The target is a bacterial carrier domain-containing protein.

Target sequence: MKHEQLVREFFARNAASSLPEGQDGLDVYYLDAGLIDSFGIVTMISDFESALGITFTAEDMQSYEFQTVGGLIGILDRLAASSAA

Starting antibody Fv, with each chain numbered sequentially: VH: EVQLQQSGTVLARPGASVKMSCEASGYTSTKYIMHWLKKRPGQGLEWIGTIIPFIGFISYNQRFKGKAKLTAVTSTSTAYMELSSLTNEDSAVYYCTRIYPTDNRYSPITYWGQGTTLTVSS VL: DIQMTQTTSSLSASLGDRVTISCRASQDINNRLTWYQQKPDGTVKLLIYYASNLASGVPSRFSGSGSGTDYSLTISNLEQEDVANYFCQQSLGIVLTFGGGTKLEIK

Structure prediction before any mutation:
């Protein structure tokens, strides 16, 4: 996962509580777990789009993968690879 | 001062669809967070979903996924909610709310629409 | 989902009284607790955010307190205009849940 550190640093700065280390942190449903609220989502999307030069689609944000930390990293990895063209 | 004006009362039959609106007037920014809520008699408010148009984010309560569809038209400052496959359980008052992000994230501006009453009957 | 419980569904009090309305969350919500007032005509007004911060234009006789799972709204020097339904809301994350409300009446 190419963007795990970027995502973990975002949650370290912005979340109400810290992520577990390792795979347990990747399995967290951060939208439901209370780590960030609607203001945090605004910050998250804006920061990642700016940092990586990507654009999230509505389909990405409504996906099951978008609900977990690991799934979010996977979406970022895919979008960053696509925009490199 | 922002005011949220919701569309009027709807009478519908089971199986139909309805699309209701929430229009903002007064000073408005395109950078807003909007929640849709359901209120049935004798029950507390239930969150349907959230739309944040300027970043393209939509999230639904799992209980309403497939039932509700949220959209927005930024140029008219209007949000919409469509409810499909209506049943008697969808009879309720539906509220829109709008929050404008601020530098102080714990001091949001919260605005409420007046509610749209939906009655589903055969 | 985080359940929000207001065990008192209605209160009756006299003008000038101090009343306290309780709200309990099923887990720690880290002060992401908002209080609303819904008047009999149906209009809803923000009273308190982040557990204890008074919203703009709200009289100082309203105050919020609590932390963790237990929160309270206090209305001092009760006035006739305070007749309303008072409900709490948590916003720890994206999923919002609401208390069932406490209807306040003047006897």
């Amino acid at each position: 996962m190419k963007h795990e550190q970027l995502v973990r640093e975002f949650f370290a700065r912005n979340a109400a509580s810290s992520l577990p280390e390792g795979q347990d942190g990747l399995d967290v449903y951060y939208l439901d777990a209370g780590l960030i609220d609607s203001f945090g989502i605004v910050t998250m999307i804006s920061d990642f789009e700016s940092a990586l030069g990507i654009t999230f689609t509505a389909e990405d944000m409504q996906s099951y993968e978008f609900q977990t930390v690991g799934g979010l990293i996977g979406i970022l990895d895919r979008l960053a690879a696509s925009s490199a063209a | 001062e922002v005011q949220l004006q919701q569309s009027g009362t709807v009478l519908a039959r089971p199986g139909a669809s309805v699309k209701m609106s929430c229009e903002a007037s007064g000073y408005t920014s395109t950078k807003y967070i909007m929640h849709w809520l359901k209120k049935r008699p004798g029950q507390g408010l239930e969150w349907i979903g959230t739309i944040i148009p300027f970043i393209g984010f939509i999230s639904y309560n799992q209980r309403f996924k497939g039932k509700a569809k949220l959209t927005a038209v930024t140029s008219t400052s209007t949000a919409y909610m469509e409810l499909s496959s209506l049943t008697n359980e969808d009879s309720a008052v539906y509220y829109c709310t709008r929050i404008y992000p601020t530098d102080n994230r714990y001091s949001p501006i919260t605005y409420w629409g007046q509610g749209t009453t939906l009655t589903v009957s055969s | 989902d985080i359940q929000m419980t207001q065990t008192t569904s209605s209160l009756s009090a006299s003008l000038g009284d101090r009343v306290t309305i309780s709200c309990r969350a099923s887990q720690d919500i880290n002060n992401r607790l908002t209080w609303y007032q819904q008047k009999p005509d149906g209009t809803v007004k923000l009273l308190i955010y982040y557990a204890s911060n008074l919203a703009s234009g709200v009289p100082s006789r309203f105050s919020g307190s609590g932390s963790g799972t237990d929160y309270s709204l206090t209305i001092s020097n009760l006035e006739q205009e305070d007749v309303a339904n008072y409900f709490c809301q948590q916003s720890l994350g994206i999923v919002l849940t609401f208390g069932g409300g406490t209807k306040l009446e003047i006897k």

Every structure and outcome here comes from prediction, and no binding has been measured.

## Candidate 1

Q: How does heavy P108Q change affinity for the target?

A: It probably raises it. Heavy Pro108, in CDR-H3, rests against target Phe39, while the glutamine makes no lasting contact. Its neighbours adjust: heavy Ser107 gains a hydrogen bond to target Asp37, and heavy Asn104 replaces Arg105 against Phe39. Removing the rigid proline may let the loop settle more comfortably. This becomes the parent sequence.

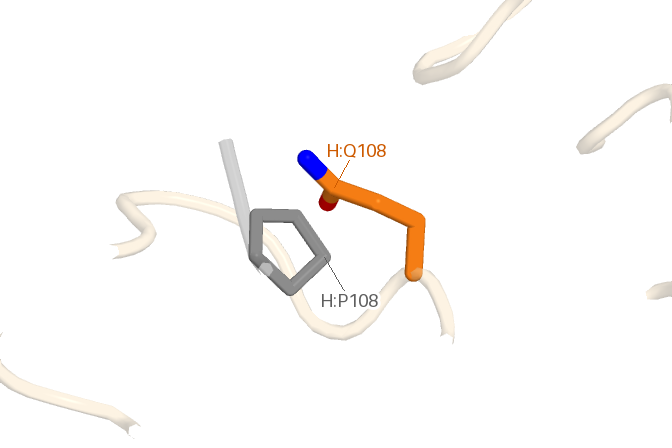
Heavy P108Q, with the old side chain in gray and the new in orange; target residues, blue in these close-ups, are too distant to appear. These views use one predicted model apiece and draw its polar contacts as dashes; the description keeps to bonds found in a majority of the models.

## Candidate 2

Q: With heavy I99T, is binding to the target tightened or loosened?

A: Seemingly neither, according to the prediction. Heavy Ile99 in CDR-H3 touches target Phe39, and the smaller, more polar threonine does not hold that contact here. Other binder residues also surround this ring, which may make the loss affordable. The parent sequence stays.

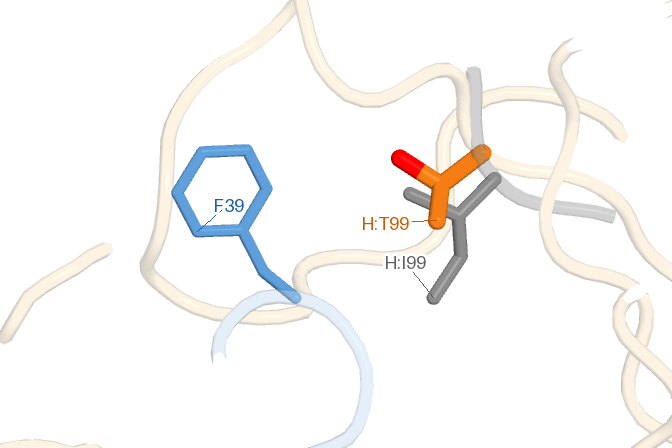
Heavy I99T beside target Phe39.

## Candidate 3

Q: Predict the consequence of heavy I55T + heavy P101A + light I94R for target engagement.

A: Probably much weaker engagement. In the parent sequence, heavy Ile55 in CDR-H2 covers target Ile41, Val42 and Ile45, heavy Pro101 in CDR-H3 meets target Phe39, and light Ile94 in CDR-L3 lies against target Asp37 and Ser38. The candidate cannot be placed reliably, so its contacts are unknown. Losing so much nonpolar surface is a plausible cause, though no single mutation can be blamed. None is kept.

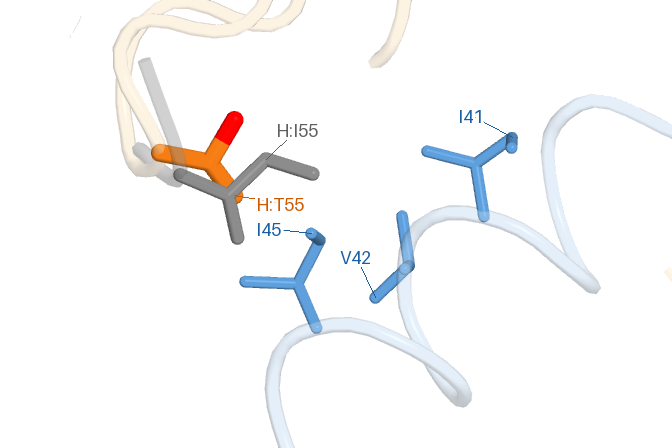
Heavy I55T, overlaid on the parent pose near target Ile41, Val42 and Ile45.

## Candidate 4

Q: Give me a call on heavy F57W + light N30G + light L92I: keep, cut, or indifferent?

A: Cut; predicted binding worsens. Heavy Phe57 in CDR-H2 nestles against target Ile41, Met61 and Phe66, whereas tryptophan meets target Leu31 and Ile41. Light Gly30 loses the asparagine's faint touch on target Ala16, and light Ile92 trades contact with target Gly34 for a brush with Asp37.

The binder shifts, gaining a salt bridge from heavy Lys31 to target Glu49 but pulling heavy Ile55 off target Ile41 and Val42. The bulkier ring may be responsible, although the light mutations could contribute.

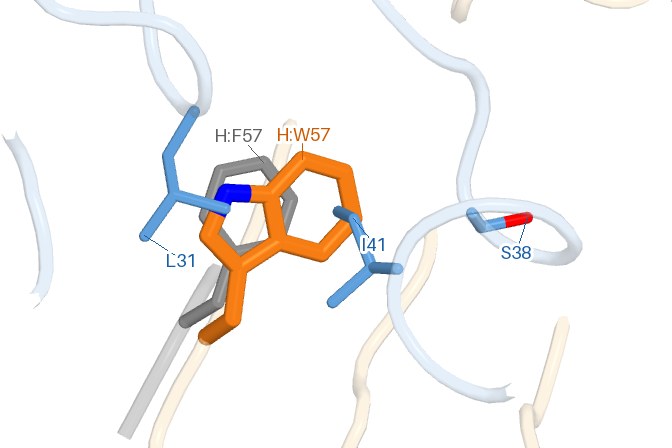
Heavy F57W near target Leu31, Ser38 and Ile41, with the parent overlaid on the new pose.

## Candidate 5

Q: Assess whether the heavy Y106I variant is likely to gain or lose affinity for the target.

A: It is likely to lose a great deal. Both tyrosine and isoleucine only graze target Phe39, so direct contact does not explain the drop. The whole binder moves, however: heavy Ile55 leaves target Val42 and Ile45, and heavy Ile99 leaves Phe39. New contacts from heavy Phe54 to target Ile45 and Met61, and from heavy Lys31 to target Glu49, evidently do not compensate. Heavy Tyr106 may support the shape of CDR-H3, and it stays.

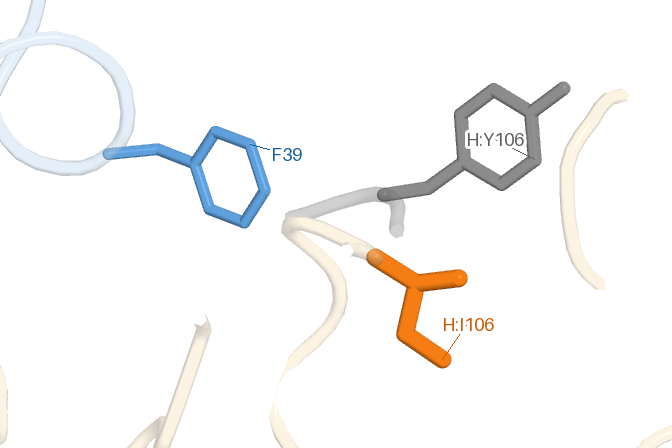
Heavy Y106I near target Phe39, with the parent overlaid on the new pose.

## Candidate 6

Q: How does heavy P101L + light G93N + light V95Q change affinity for the target?

A: It probably lowers it, despite some attractive contacts. Heavy Leu101 keeps the proline's contact with target Phe39 and adds Val42. In CDR-L3, light Gln95 turns a marginal contact with target Asp32 into a hydrogen bond, while light Asn93 skims target Gly34 and Ile36 much as glycine does. Heavy Ile55, though, loses target Ile41. Replacing a proline and a glycine could disturb the loops, but the cause is unresolved. The parent sequence stays.

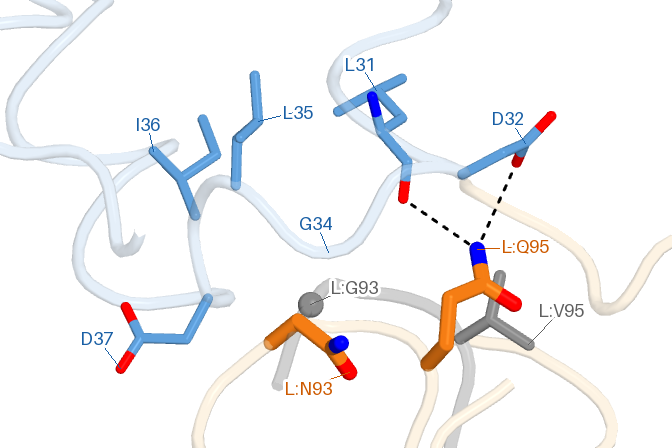
Light G93N + V95Q beside the target stretch from Leu31 to Asp37.

## Candidate 7

Q: With heavy S107I, is binding to the target tightened or loosened?

A: Neither, by the look of the prediction. Isoleucine cannot make the serine's side-chain hydrogen bond to target Asp37, and it sits only loosely by target Phe39. Meanwhile, heavy Gln108 gains a hydrogen bond to target Ser38, and heavy Arg105 takes over from Asn104 at Phe39. CDR-H3 seems able to swap one set of contacts for another. The mutation is not kept.

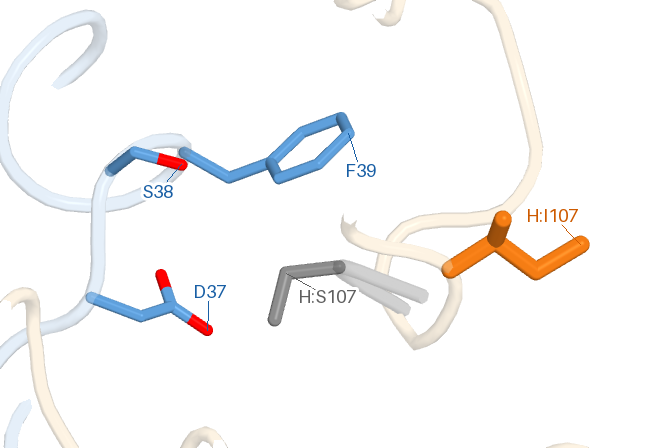
Heavy S107I with target Asp37, Ser38 and Phe39.

## Candidate 8

Q: Predict the consequence of heavy F57L for target engagement.

A: Probably far weaker engagement. Heavy Phe57 lies against target Ile41, Met61 and Phe66, and with leucine there the prediction finds no trustworthy arrangement of the complex. Leucine is hydrophobic too, so this patch seems to need more than that, perhaps the reach and flat face of an aromatic ring. The phenylalanine stays.

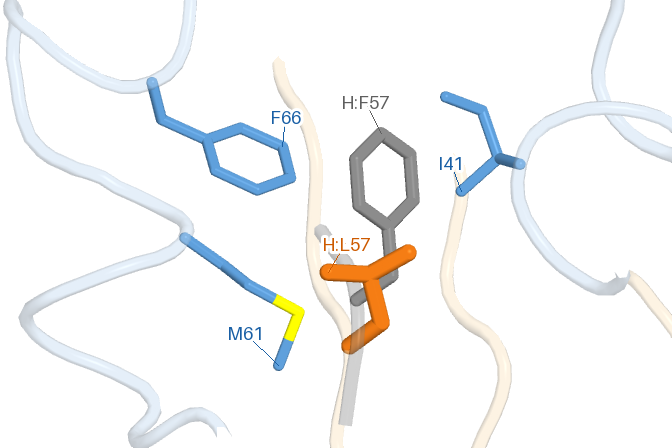
Heavy F57L, overlaid on the parent pose near target Ile41, Met61 and Phe66.

## Candidate 9

Q: Give me a call on heavy I99T + light N30K + light V95R: keep, cut, or indifferent?

A: Keep; predicted binding improves. In CDR-L1, light Lys30 lies against target Ala16, which the asparagine only brushes. Light Arg95 places a positive charge near target Asp32, though the contact remains faint. Heavy Thr99 holds target Phe39 this time, and heavy Arg105 replaces Asn104 on that ring.

Heavy I99T is neutral alone, which points toward the light mutations or the combination, possibly through added positive charge near an acidic surface. All three enter the parent sequence.

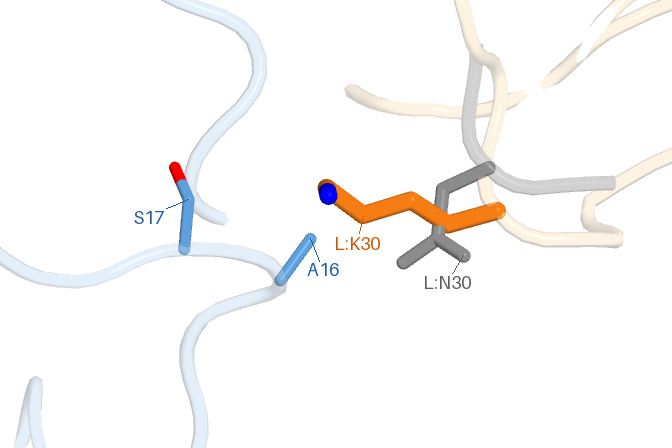
Light N30K beside target Ala16 and Ser17.

## Candidate 10

Q: Assess whether the heavy M34E variant is likely to gain or lose affinity for the target.

A: Likely neither; affinity probably holds. At this CDR-H1 position, neither methionine nor glutamate keeps in touch with the target. Heavy Ser107 picks up a contact with target Asp37, to no evident benefit. The parent sequence is unchanged.

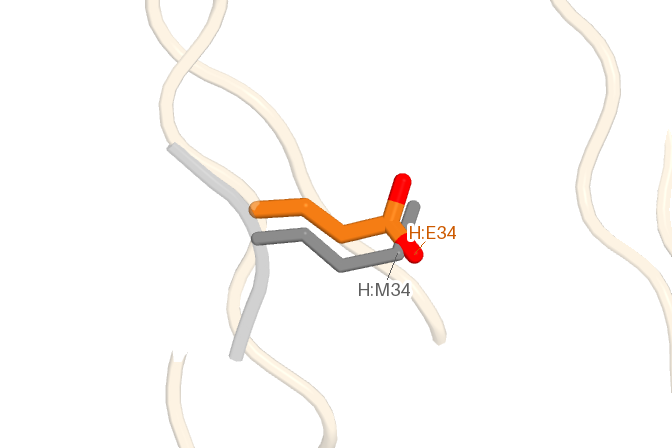
Heavy M34E, with no target residue close enough to show.

## Candidate 11

Q: How does heavy F57M change affinity for the target?

A: It probably lowers it sharply. Heavy Phe57 now spans target Leu31, Ile41 and Phe66, and methionine retains only Ile41. Heavy Ile55 reaches target Met61 without rescuing the result. As with leucine, a nonaromatic side chain seems a poor substitute for the ring, so the mutation is dropped.

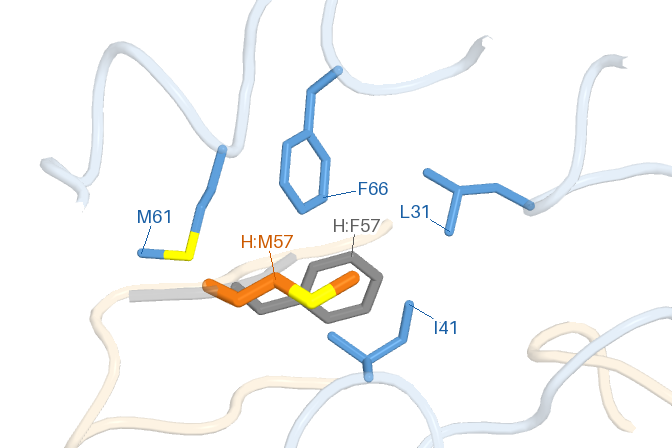
Heavy F57M among target Leu31, Ile41, Met61 and Phe66.

## Candidate 12

Q: With light N31K, is binding to the target tightened or loosened?

A: Seemingly neither, as modelled. Although it neighbours light Lys30 in CDR-L1, this position makes no stable target contact as asparagine or lysine. Extra positive charge apparently does little without a partner in reach. The parent sequence stays.

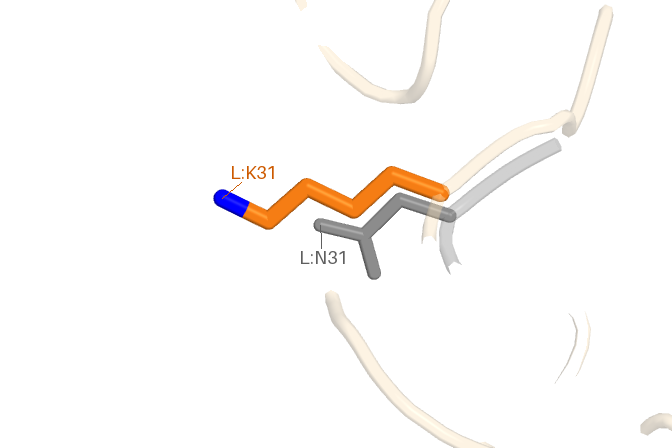
Light N31K, with no target residue nearby to draw.

## Candidate 13

Q: Predict the consequence of heavy I33A for target engagement.

A: Probably much weaker engagement. Heavy Ile33 in CDR-H1 fits against target Ser38, Phe39 and Val42, while alanine just reaches Ser38. Heavy Ile55 also loses Val42 and heavy Arg105 loses Phe39, although heavy Ile52 and Ile55 gain target Ile41 and Met61, respectively. The short side chain likely leaves a gap at the centre of the interface. The isoleucine stays.

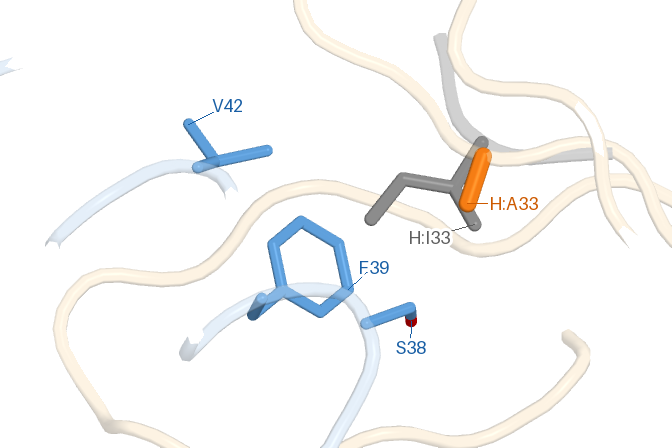
Heavy I33A facing target Ser38, Phe39 and Val42.

## Candidate 14

Q: Give me a call on heavy Q108G: keep, cut, or indifferent?

A: Indifferent; predicted binding is flat. In the current parent sequence, heavy Gln108 hydrogen-bonds to target Asp37 and touches Phe39. Glycine gives up both at no apparent cost, suggesting that the earlier gain here owes more to removing proline than to adding glutamine. The parent keeps Gln108.

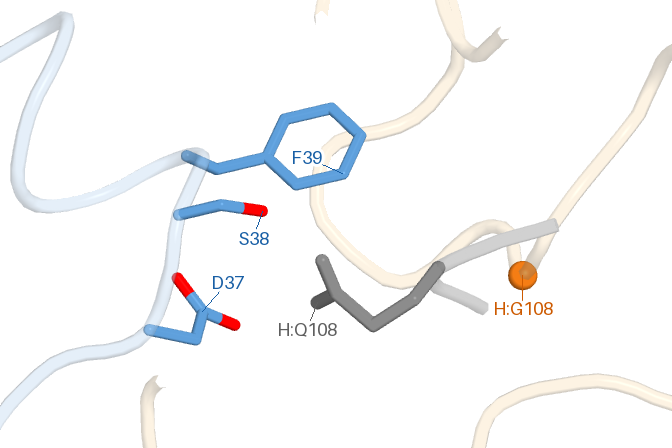
Heavy Q108G near target Asp37, Ser38 and Phe39.

## Candidate 15

Q: Assess whether the heavy I58L + light R32S + light L92R variant is likely to gain or lose affinity for the target.

A: It is likely to lose heavily. Heavy Leu58 in CDR-H2 skims target Gln62 just as isoleucine does, and light Ser32 in CDR-L1 loses the arginine's slight contact with target Ala16. Light Arg92 stays against target Gly34 and adds a hydrogen bond to its backbone, while heavy Arg105 comes off target Phe39. These modest changes do not readily explain so large a drop, and none of the mutations is kept.

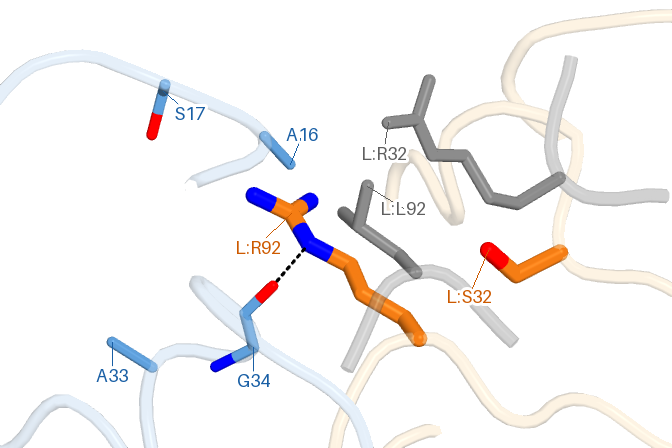
Light L92R + R32S near target Ala16, Ser17, Ala33 and Gly34.

## What the target wants

The best design is candidate 9, carrying heavy I99T + P108Q and light N30K + V95R. It is predicted to bind far better than the start, with a confidently modelled interface.

Final sequence: VH: EVQLQQSGTVLARPGASVKMSCEASGYTSTKYIMHWLKKRPGQGLEWIGTIIPFIGFISYNQRFKGKAKLTAVTSTSTAYMELSSLTNEDSAVYYCTRTYPTDNRYSQITYWGQGTTLTVSS VL: DIQMTQTTSSLSASLGDRVTISCRASQDIKNRLTWYQQKPDGTVKLLIYYASNLASGVPSRFSGSGSGTDYSLTISNLEQEDVANYFCQQSLGIRLTFGGGTKLEIK

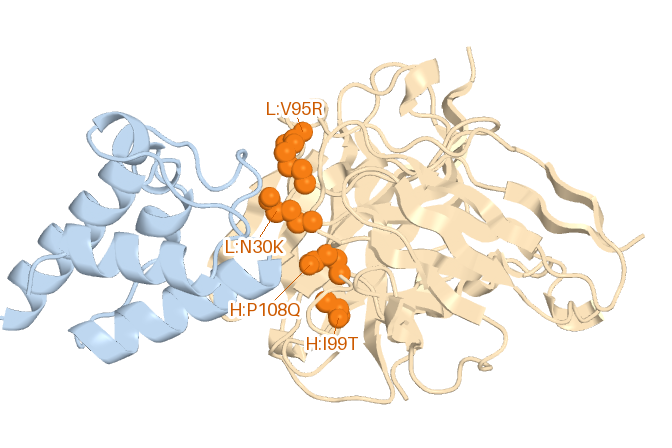
The final complex, with the target in pale blue, the binder in pale orange and the mutated side chains as orange spheres.

The predictions favor close hydrophobic cover of the target helix bearing Phe39, Ile41, Val42 and Ile45. Heavy Ile33 supplies branched bulk at Phe39 and Val42, heavy Ile52 and Phe54 join it at Val42, and heavy Ile55 spans Ile41, Val42 and Ile45. Beside them, heavy position 57 prefers phenylalanine against target Leu31, Ile41 and Phe66.

In CDR-H3, they favor tyrosine at heavy 106 and something other than proline at 108, while positions 99 and 107 tolerate both the polar and nonpolar residues tried. Heavy Arg105 lies on target Phe39 and forms a salt bridge with Asp37. At the rim, light Ile94 covers target Leu31, Asp37 and Ile41, light Leu92 meets target Gly34, and light Lys30 and Arg95 are favored as part of a combination.

The predictions argue against shrinking heavy Ile33, swapping heavy Phe57 or Tyr106 for aliphatic side chains, and trusting a new hydrogen bond or salt bridge when the hydrophobic contacts loosen around it.